Binder edits against a Mesorhizobium short-chain dehydrogenase

The target was a short-chain dehydrogenase from Mesorhizobium, possibly a single domain of it.

Target sequence: MGASMMMVAFAGLEALTRALALELGPIRVNTIRPGVIDSEMWAGMPQTKREAFFALVRESFPAGRVGKVDDIGKAALFLMTNDFVTGAILEVSGGETLVSIE

Starting binder sequence: MDRRERLRAALEAVAEALDVPPDGEPVVDDEGTSFEYVSAPDDLHRKVAAVVARGLEALAAEGRRLATESITIVYDPRTGEKQILALAD

Co-folded model of the target and the binder:
Amino acid sequence: MGASMMMVAFAGLEALTRALALELGPIRVNTIRPGVIDSEMWAGMPQTKREAFFALVRESFPAGRVGKVDDIGKAALFLMTNDFVTGAILEVSGGETLVSIE
Amino acid sequence: MDRRERLRAALEAVAEALDVPPDGEPVVDDEGTSFEYVSAPDDLHRKVAAVVARGLEALAAEGRRLATESITIVYDPRTGEKQILALAD
Repeated sequence: MGASMMMVAFAGLEALTRALALELGPIRVNTIRPGVIDSEMWAGMPQTKREAFFALVRESFPAGRVGKVDDIGKAALFLMTNDFVTGAILEVSGGETLVSIE
Repeated sequence: MDRRERLRAALEAVAEALDVPPDGEPVVDDEGTSFEYVSAPDDLHRKVAAVVARGLEALAAEGRRLATESITIVYDPRTGEKQILALAD
């Protein structure tokens, strides 16, 4: 099972989310795709490199800032507590996917 | 099938469809809200689960009515890992 299956799983995540939401209703099924988030993931990076990368994110992405864990948590709470939302893919990325630097 | 059994079956179906490891640990059940099949493969997912748990407790403490049962997938594009968060009433 190689890269093509991983690409199909990734490319199909939206379709899979919608299919599960349909099949499992009234249980709601939704997906979040986070962007660059300030977390312990970056703590091993030298401080000067991390600061430069975060500056690039702030300069390049429409939201003008690096994300926080709380941004993702709020989105998850919204999806989990809104009874009319199912089958949704929510990018919580500050616009990262609109920019061609990655 | 009662609601809890239906949710558990749904979680198993979602985990199988996403090829998420079956040995994730359940979130602590506080009798009014429970997480099941929370996978926390890295620091981001672990912290997201903690924020969600605190947020759900805060809403319950405010007397806010919790919504219907749901499953939320948090996909980490940096690692390809997936977290499954479930709300049970």

All complexes were modeled, and the binding outcomes drawn from them are predictions rather than measurements.

The first candidate combined Leu56→Phe in the binder's second helix with Leu87→Phe in its third strand. It was predicted to bind about as well as the reference, the best design so far, which here was the starting binder. Leu56 had rested on target Leu77, and Phe56 reached target Met80 and Thr81 as well. Phe87, however, only grazed Met80, against which Leu87 had packed. The gain and loss may have canceled, and neither edit was kept.

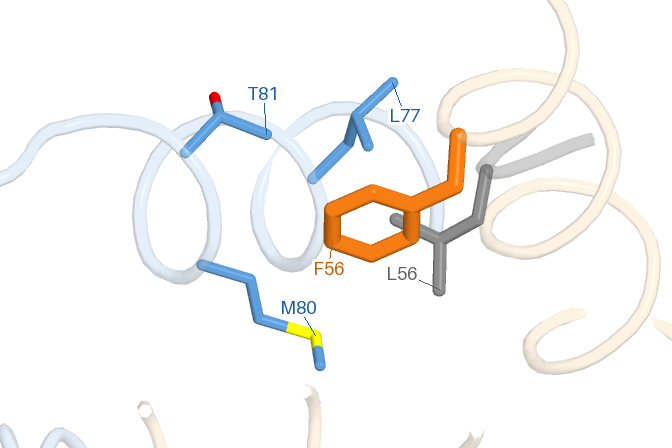
Leu56→Phe near target Leu77, Met80 and Thr81, with the old side chain in gray, the new one in orange and target residues in blue. Throughout, dashed lines are the polar contacts of just the one model drawn; the text goes by what most predictions agree on, which may be fewer bonds.

Leu85→Glu, in the binder's third strand, was disfavored by the calculation. Both side chains lay against target Met80, but the edit put a carboxylate on a hydrophobic surface. The likely cost was shielding that charge from water without giving it a partner.

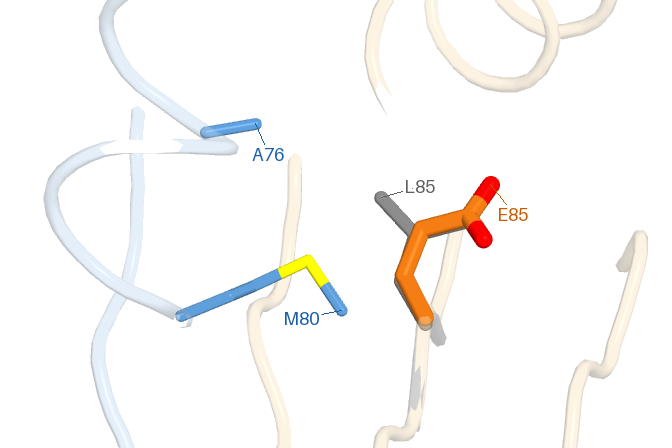
Leu85→Glu with target Ala76 and Met80.

With Ile73→Tyr, the binder was predicted to bind far worse. This position lay in the binder's second strand, which paired with a target strand, and Ile73 had packed on target Thr31. Tyrosine preserved the backbone hydrogen bonds to target Asn30 and Ile32, touched target Leu13, and added hydrogen bonds to target Thr17, Thr31 and the Leu13 backbone. These evidently did not compensate, perhaps because a long, polar-tipped ring fitted poorly in a space suited to isoleucine.

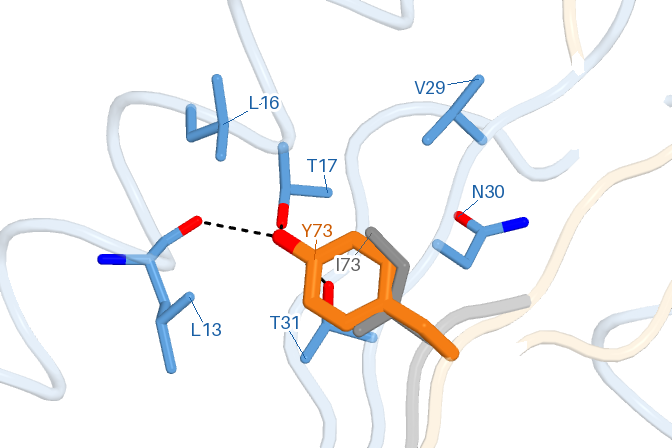
Ile73→Tyr among target Leu13, Leu16, Thr17, Val29, Asn30 and Thr31.

Ala67→Ser and Thr72→Val together left predicted binding essentially unchanged. In the loop before the binder's second strand, Ser67 traded alanine's contact with target Thr81 for a hydrogen bond to target Asp83. Val72, similar in shape to threonine but nonpolar, stayed on target Ile32 and also met target Ala76, Leu79 and Met80. The pair was tolerated but not carried forward.

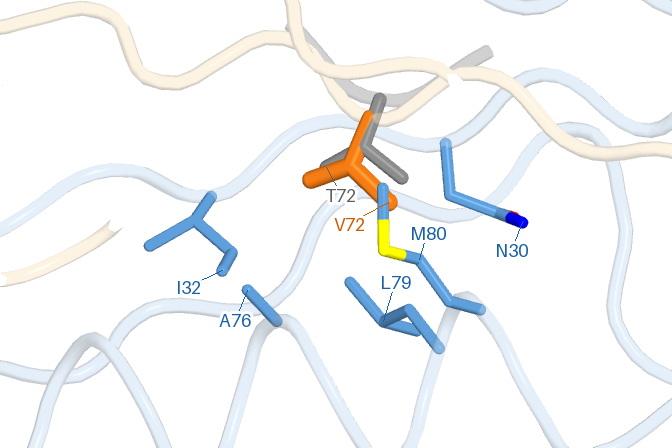
Thr72→Val with target Asn30, Ile32, Ala76, Leu79 and Met80.

Thr72→Phe was strongly disfavored by the calculation. The ring retained threonine's contact with target Ile32 and added target Ala76 and Met80, much as valine had. Since the candidate with valine had held level, the problem was probably bulk, with too little room for a ring between the target's strand and helix.

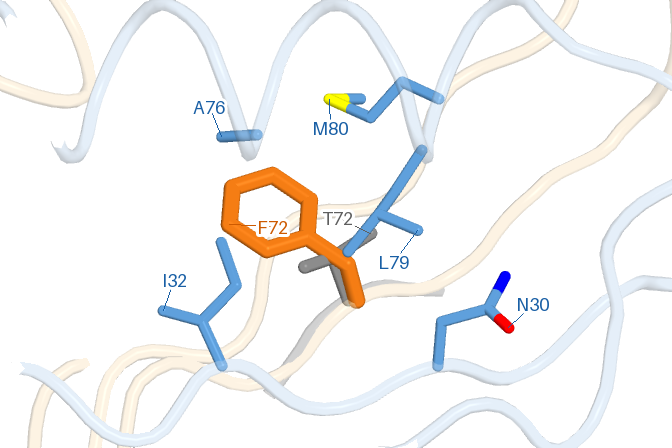
Thr72→Phe with target Asn30, Ile32, Ala76, Leu79 and Met80.

The calculation was indifferent to Phe35→Leu in the binder's first strand. Either side chain only brushed target Met80, consistent with a peripheral position. Elsewhere, binder Ile73 gained contact with target Leu13 and binder Ser70 lost its hydrogen bond to the target Met80 backbone. The reference stayed as it was.

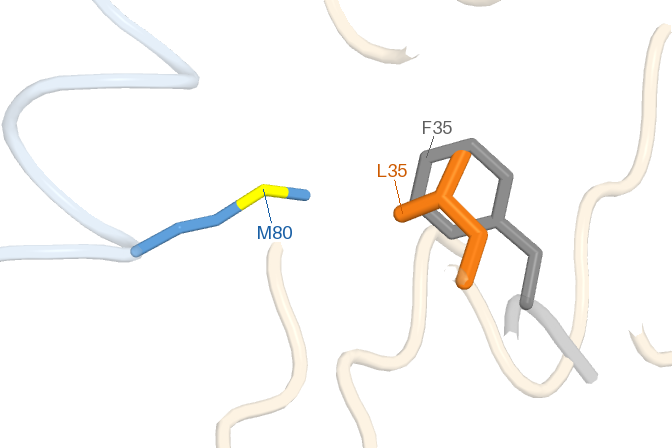
Phe35→Leu beside target Met80.

A candidate carrying Val51→Lys and Ser70→Glu was predicted to bind about the same as the reference. Val51, in the binder's second helix, had sat on target Gly73, whereas lysine made only glancing contact there and with target Val69 and Asp70. On the pairing strand, Glu70 remained against target Arg28, reached target Leu79 and Met80, and exchanged serine's hydrogen bond to the Met80 backbone for one to target Asn30. With no net gain, both edits were dropped.

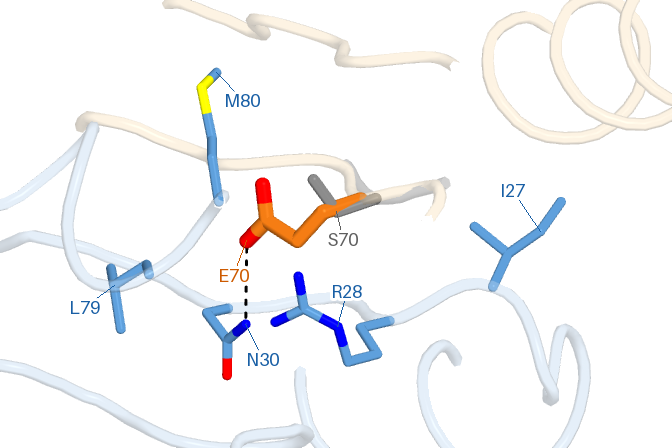
Ser70→Glu with target Ile27, Arg28, Asn30, Leu79 and Met80.

Thr72→Trp with Tyr75→Gln, both on the pairing strand, was heavily disfavored by the calculation. No reliable bound arrangement emerged, so the new contacts could not be read. In the reference, Thr72 had touched target Ile32, and Tyr75 had lain against target Phe10 and Leu13. Tryptophan may have crowded the first site and glutamine left the second poorly covered, but their effects could not be separated.

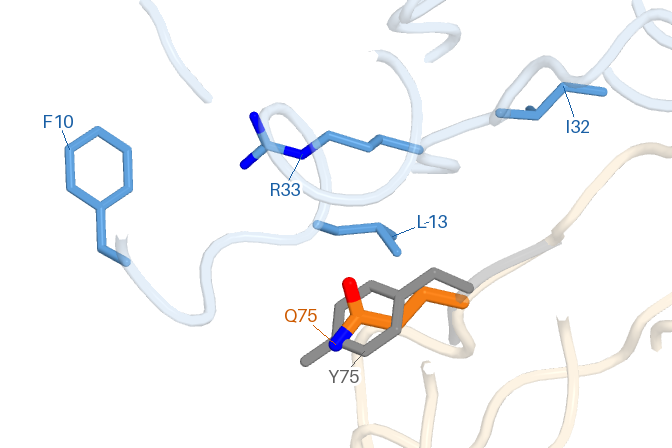
Tyr75→Gln with target Phe10, Leu13, Ile32 and Arg33.

Lys47→Glu, in the binder's second helix, was predicted to bind better and became the reference. Lysine had formed a salt bridge with target Glu40 and packed on target Val69. Glutamate gave up the bridge but kept Val69, lay along target Ser39 and Glu40, and hydrogen-bonded to the Glu40 backbone. Binder Leu44 also gained target Met41, while binder Arg78 lost its salt bridge to target Glu96. Charge pairing would have suggested the opposite outcome. A backbone hydrogen bond and closer fit may have been worth more than the salt bridges, which often contribute little when exposed to water.

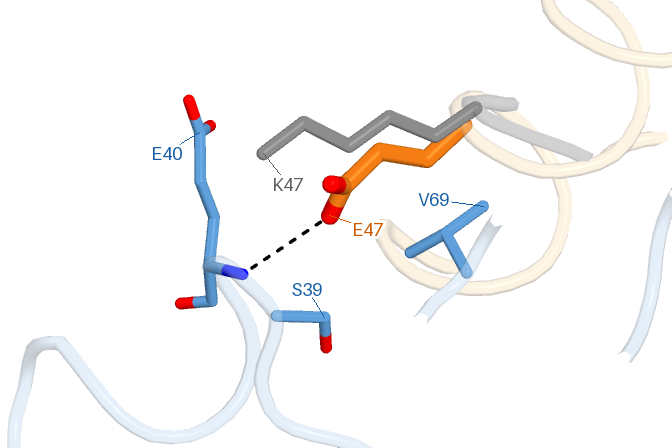
Lys47→Glu with target Ser39, Glu40 and Val69.

On that background, Glu69→Thr plus Ile71→Gly was predicted to bind much worse. The backbone hydrogen bonds from these strand positions to target Arg28 and Asn30 survived, and Thr69 touched target Ile27. Glycine, however, had no side chain to replace Ile71 against Ile27, and it generally destabilizes strands. That was a plausible cause, although neither edit was tested alone.

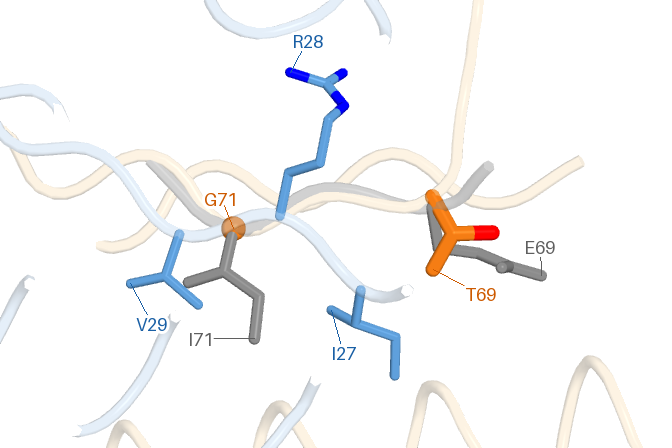
Ile71→Gly and Glu69→Thr with target Ile27, Arg28 and Val29.

The calculation strongly disfavored Leu44→Ile combined with Ile73→Thr. In the binder's second helix, Ile44 held on to target Ile37 but lost target Met41. Thr73 maintained the strand pairing but no longer packed on target Leu13 and Thr31 as isoleucine did in the reference. Both edits thinned the hydrophobic contact, and either could have driven the decline.

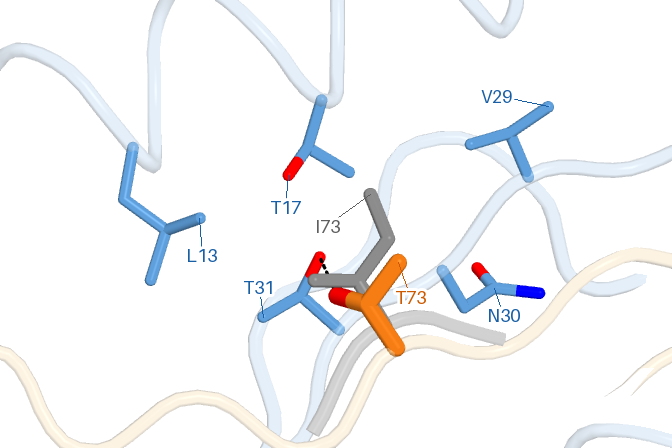
Ile73→Thr with target Leu13, Thr17, Val29, Asn30 and Thr31.

Val48→Ala and Ser70→Gly gave a candidate predicted to bind far worse. Val48, in the binder's second helix, had packed on target Ile72, and Ser70 on target Arg28, but the smaller residues scarcely reached those partners. Binder Leu44 and Glu47 also lost target Met41 and Ser39, respectively. Removing side-chain volume probably loosened the helix and the strand against the target.

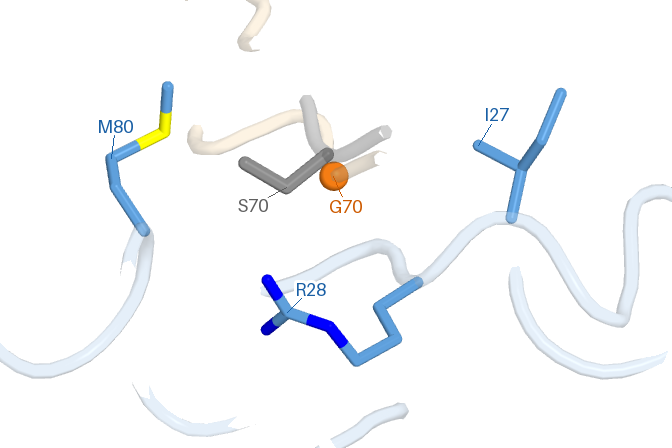
Ser70→Gly near target Ile27, Arg28 and Met80.

Val51→Ile paired with Tyr75→Arg was disfavored by the calculation. Ile51 settled against target Val69, Asp70 and Gly73, which valine only skimmed in this reference. Arg75 kept tyrosine's contacts with target Phe10 and Leu13 and its backbone pairing with target Ile32. These contacts did not explain the decline, though a flexible, charged side chain may have suited that nonpolar patch less well than a ring.

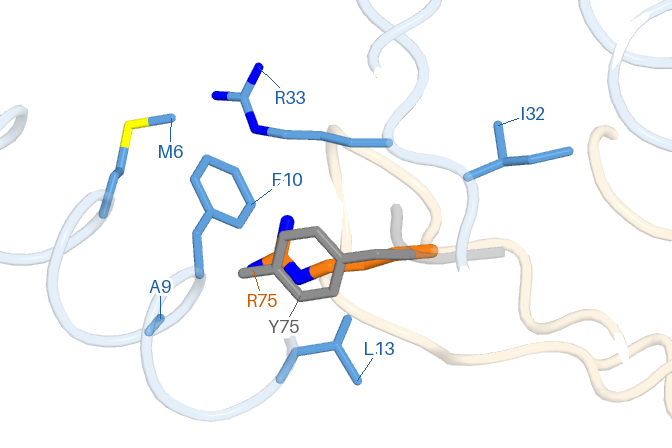
Tyr75→Arg with target Met6, Ala9, Phe10, Leu13, Ile32 and Arg33.

Next came Gly80→Asn and Leu85→Gln in the binder's third strand, and this candidate was predicted to bind worse. Binder Gly80 had made no consistent target contact, and asparagine merely grazed target Ala9. Gln85, like leucine, lay on target Met80. Together with the earlier glutamate result, this suggested that position 85 needed a nonpolar side chain, though Asn80 may have contributed.

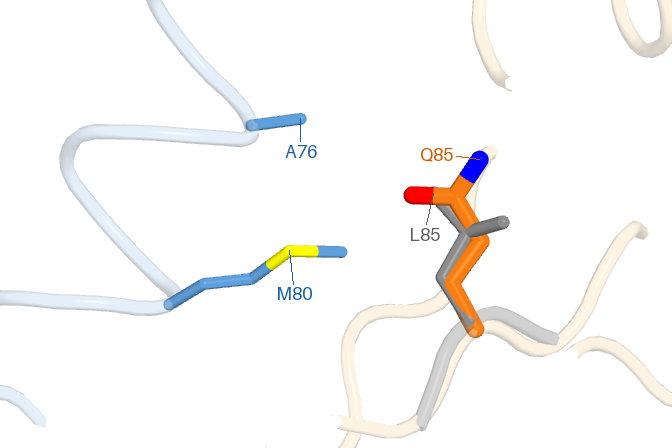
Leu85→Gln with target Ala76 and Met80.

Glu47→Phe with Leu56→Phe was disfavored by a wide margin in the calculation. Phe47 retained only target Val69, losing the contacts with target Ser39 and Glu40 and the backbone hydrogen bond. Binder Leu44 and Arg78 also slipped off target Met41. Phe56 again extended from target Leu77 to Met80 and Thr81. Because it had appeared in a neutral candidate, position 47 was the likelier cause, but this was not isolated.

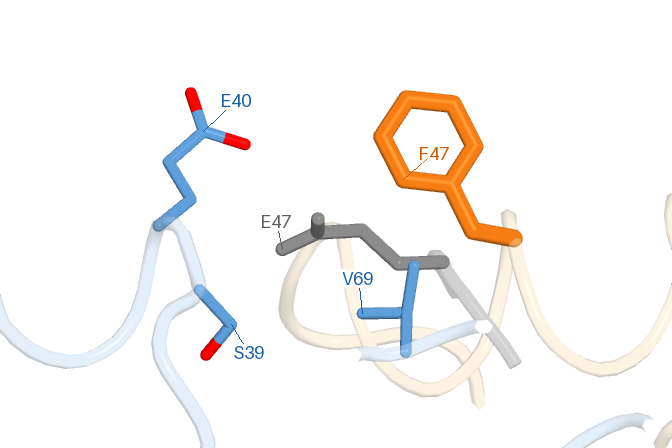
Glu47→Phe with target Ser39, Glu40 and Val69.

Asp43→Glu together with Tyr75→Phe was favored by the calculation, and the candidate became the reference. At position 43, in the binder's second helix, both acids only brushed target Glu40 and Met41. Phe75 preserved the contacts with target Phe10 and Leu13 and the pairing with target Ile32, and also reached target Met6. Removing the hydroxyl may have suited this hydrophobic patch, but the gain could be assigned only to the pair.

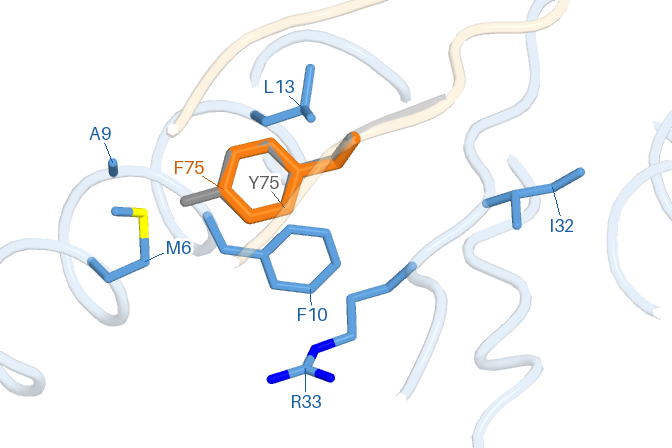
Tyr75→Phe with target Met6, Ala9, Phe10, Leu13, Ile32 and Arg33.

Leu66→Met and Pro77→Ala, in the loops flanking the pairing strand, were together predicted to bind worse. Met66 packed on target Thr81, which leucine had hardly reached. Pro77 had rested on target Arg33 and Pro34, whereas alanine made only faint contact with Arg33 and target Met6. Losing proline's packing and rigidity may have outweighed the added methionine contact.

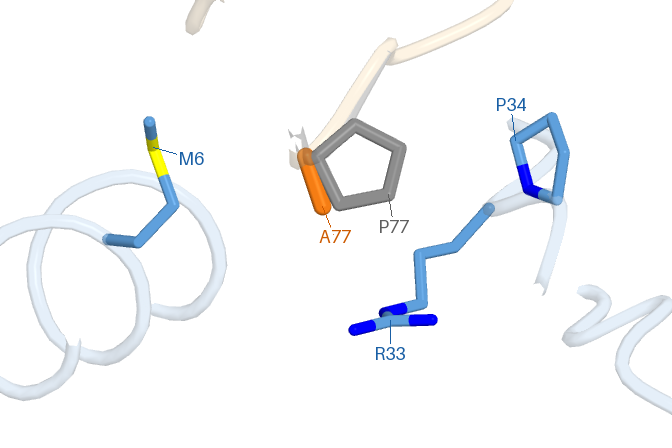
Pro77→Ala near target Met6, Arg33 and Pro34.

The best design overall carried Asp43→Glu, Lys47→Glu and Tyr75→Phe. It was predicted to bind far better than the starting binder, with a confidently modeled interface.

Final binder sequence: MDRRERLRAALEAVAEALDVPPDGEPVVDDEGTSFEYVSAPDELHREVAAVVARGLEALAAEGRRLATESITIVFDPRTGEKQILALAD

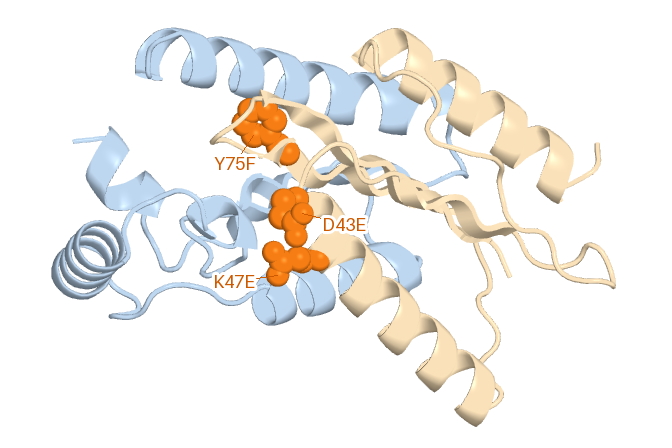
The whole final complex, with the target in pale blue, the binder in pale orange and side chains that differ from the start as orange spheres.

The predictions favored a binder strand paired through its backbone with target Arg28, Asn30 and Ile32, carrying well-fitted side chains. These were isoleucine at binder position 71 against target Ile27, a small branched residue at 72 against target Ile32, isoleucine at 73 against target Leu13 and Thr31, and phenylalanine at 75 against target Met6, Phe10 and Leu13. Just beyond the strand, binder Pro77 covered target Arg33 and Pro34.

Around it, the favored design kept binder Leu44 on target Ile37 and Met41, binder Val48 on target Ile72, and binder Leu85 on target Met80. At binder position 47, glutamate bonded to the target Glu40 backbone was preferred over a salt-bridging lysine. The binder's first helix lay on target Leu20, Leu24 and Ile27, but it was never edited.

The predictions argued against large rings at binder positions 72 and 73 and polar residues at 85. Less certainly, since these came in paired edits, they also argued against glycine in the pairing strand, smaller residues at 48, 73 or 77, phenylalanine at 47, and glutamine or arginine at 75. Added contacts alone did not make a candidate better, and fit in size and polarity appeared to matter more.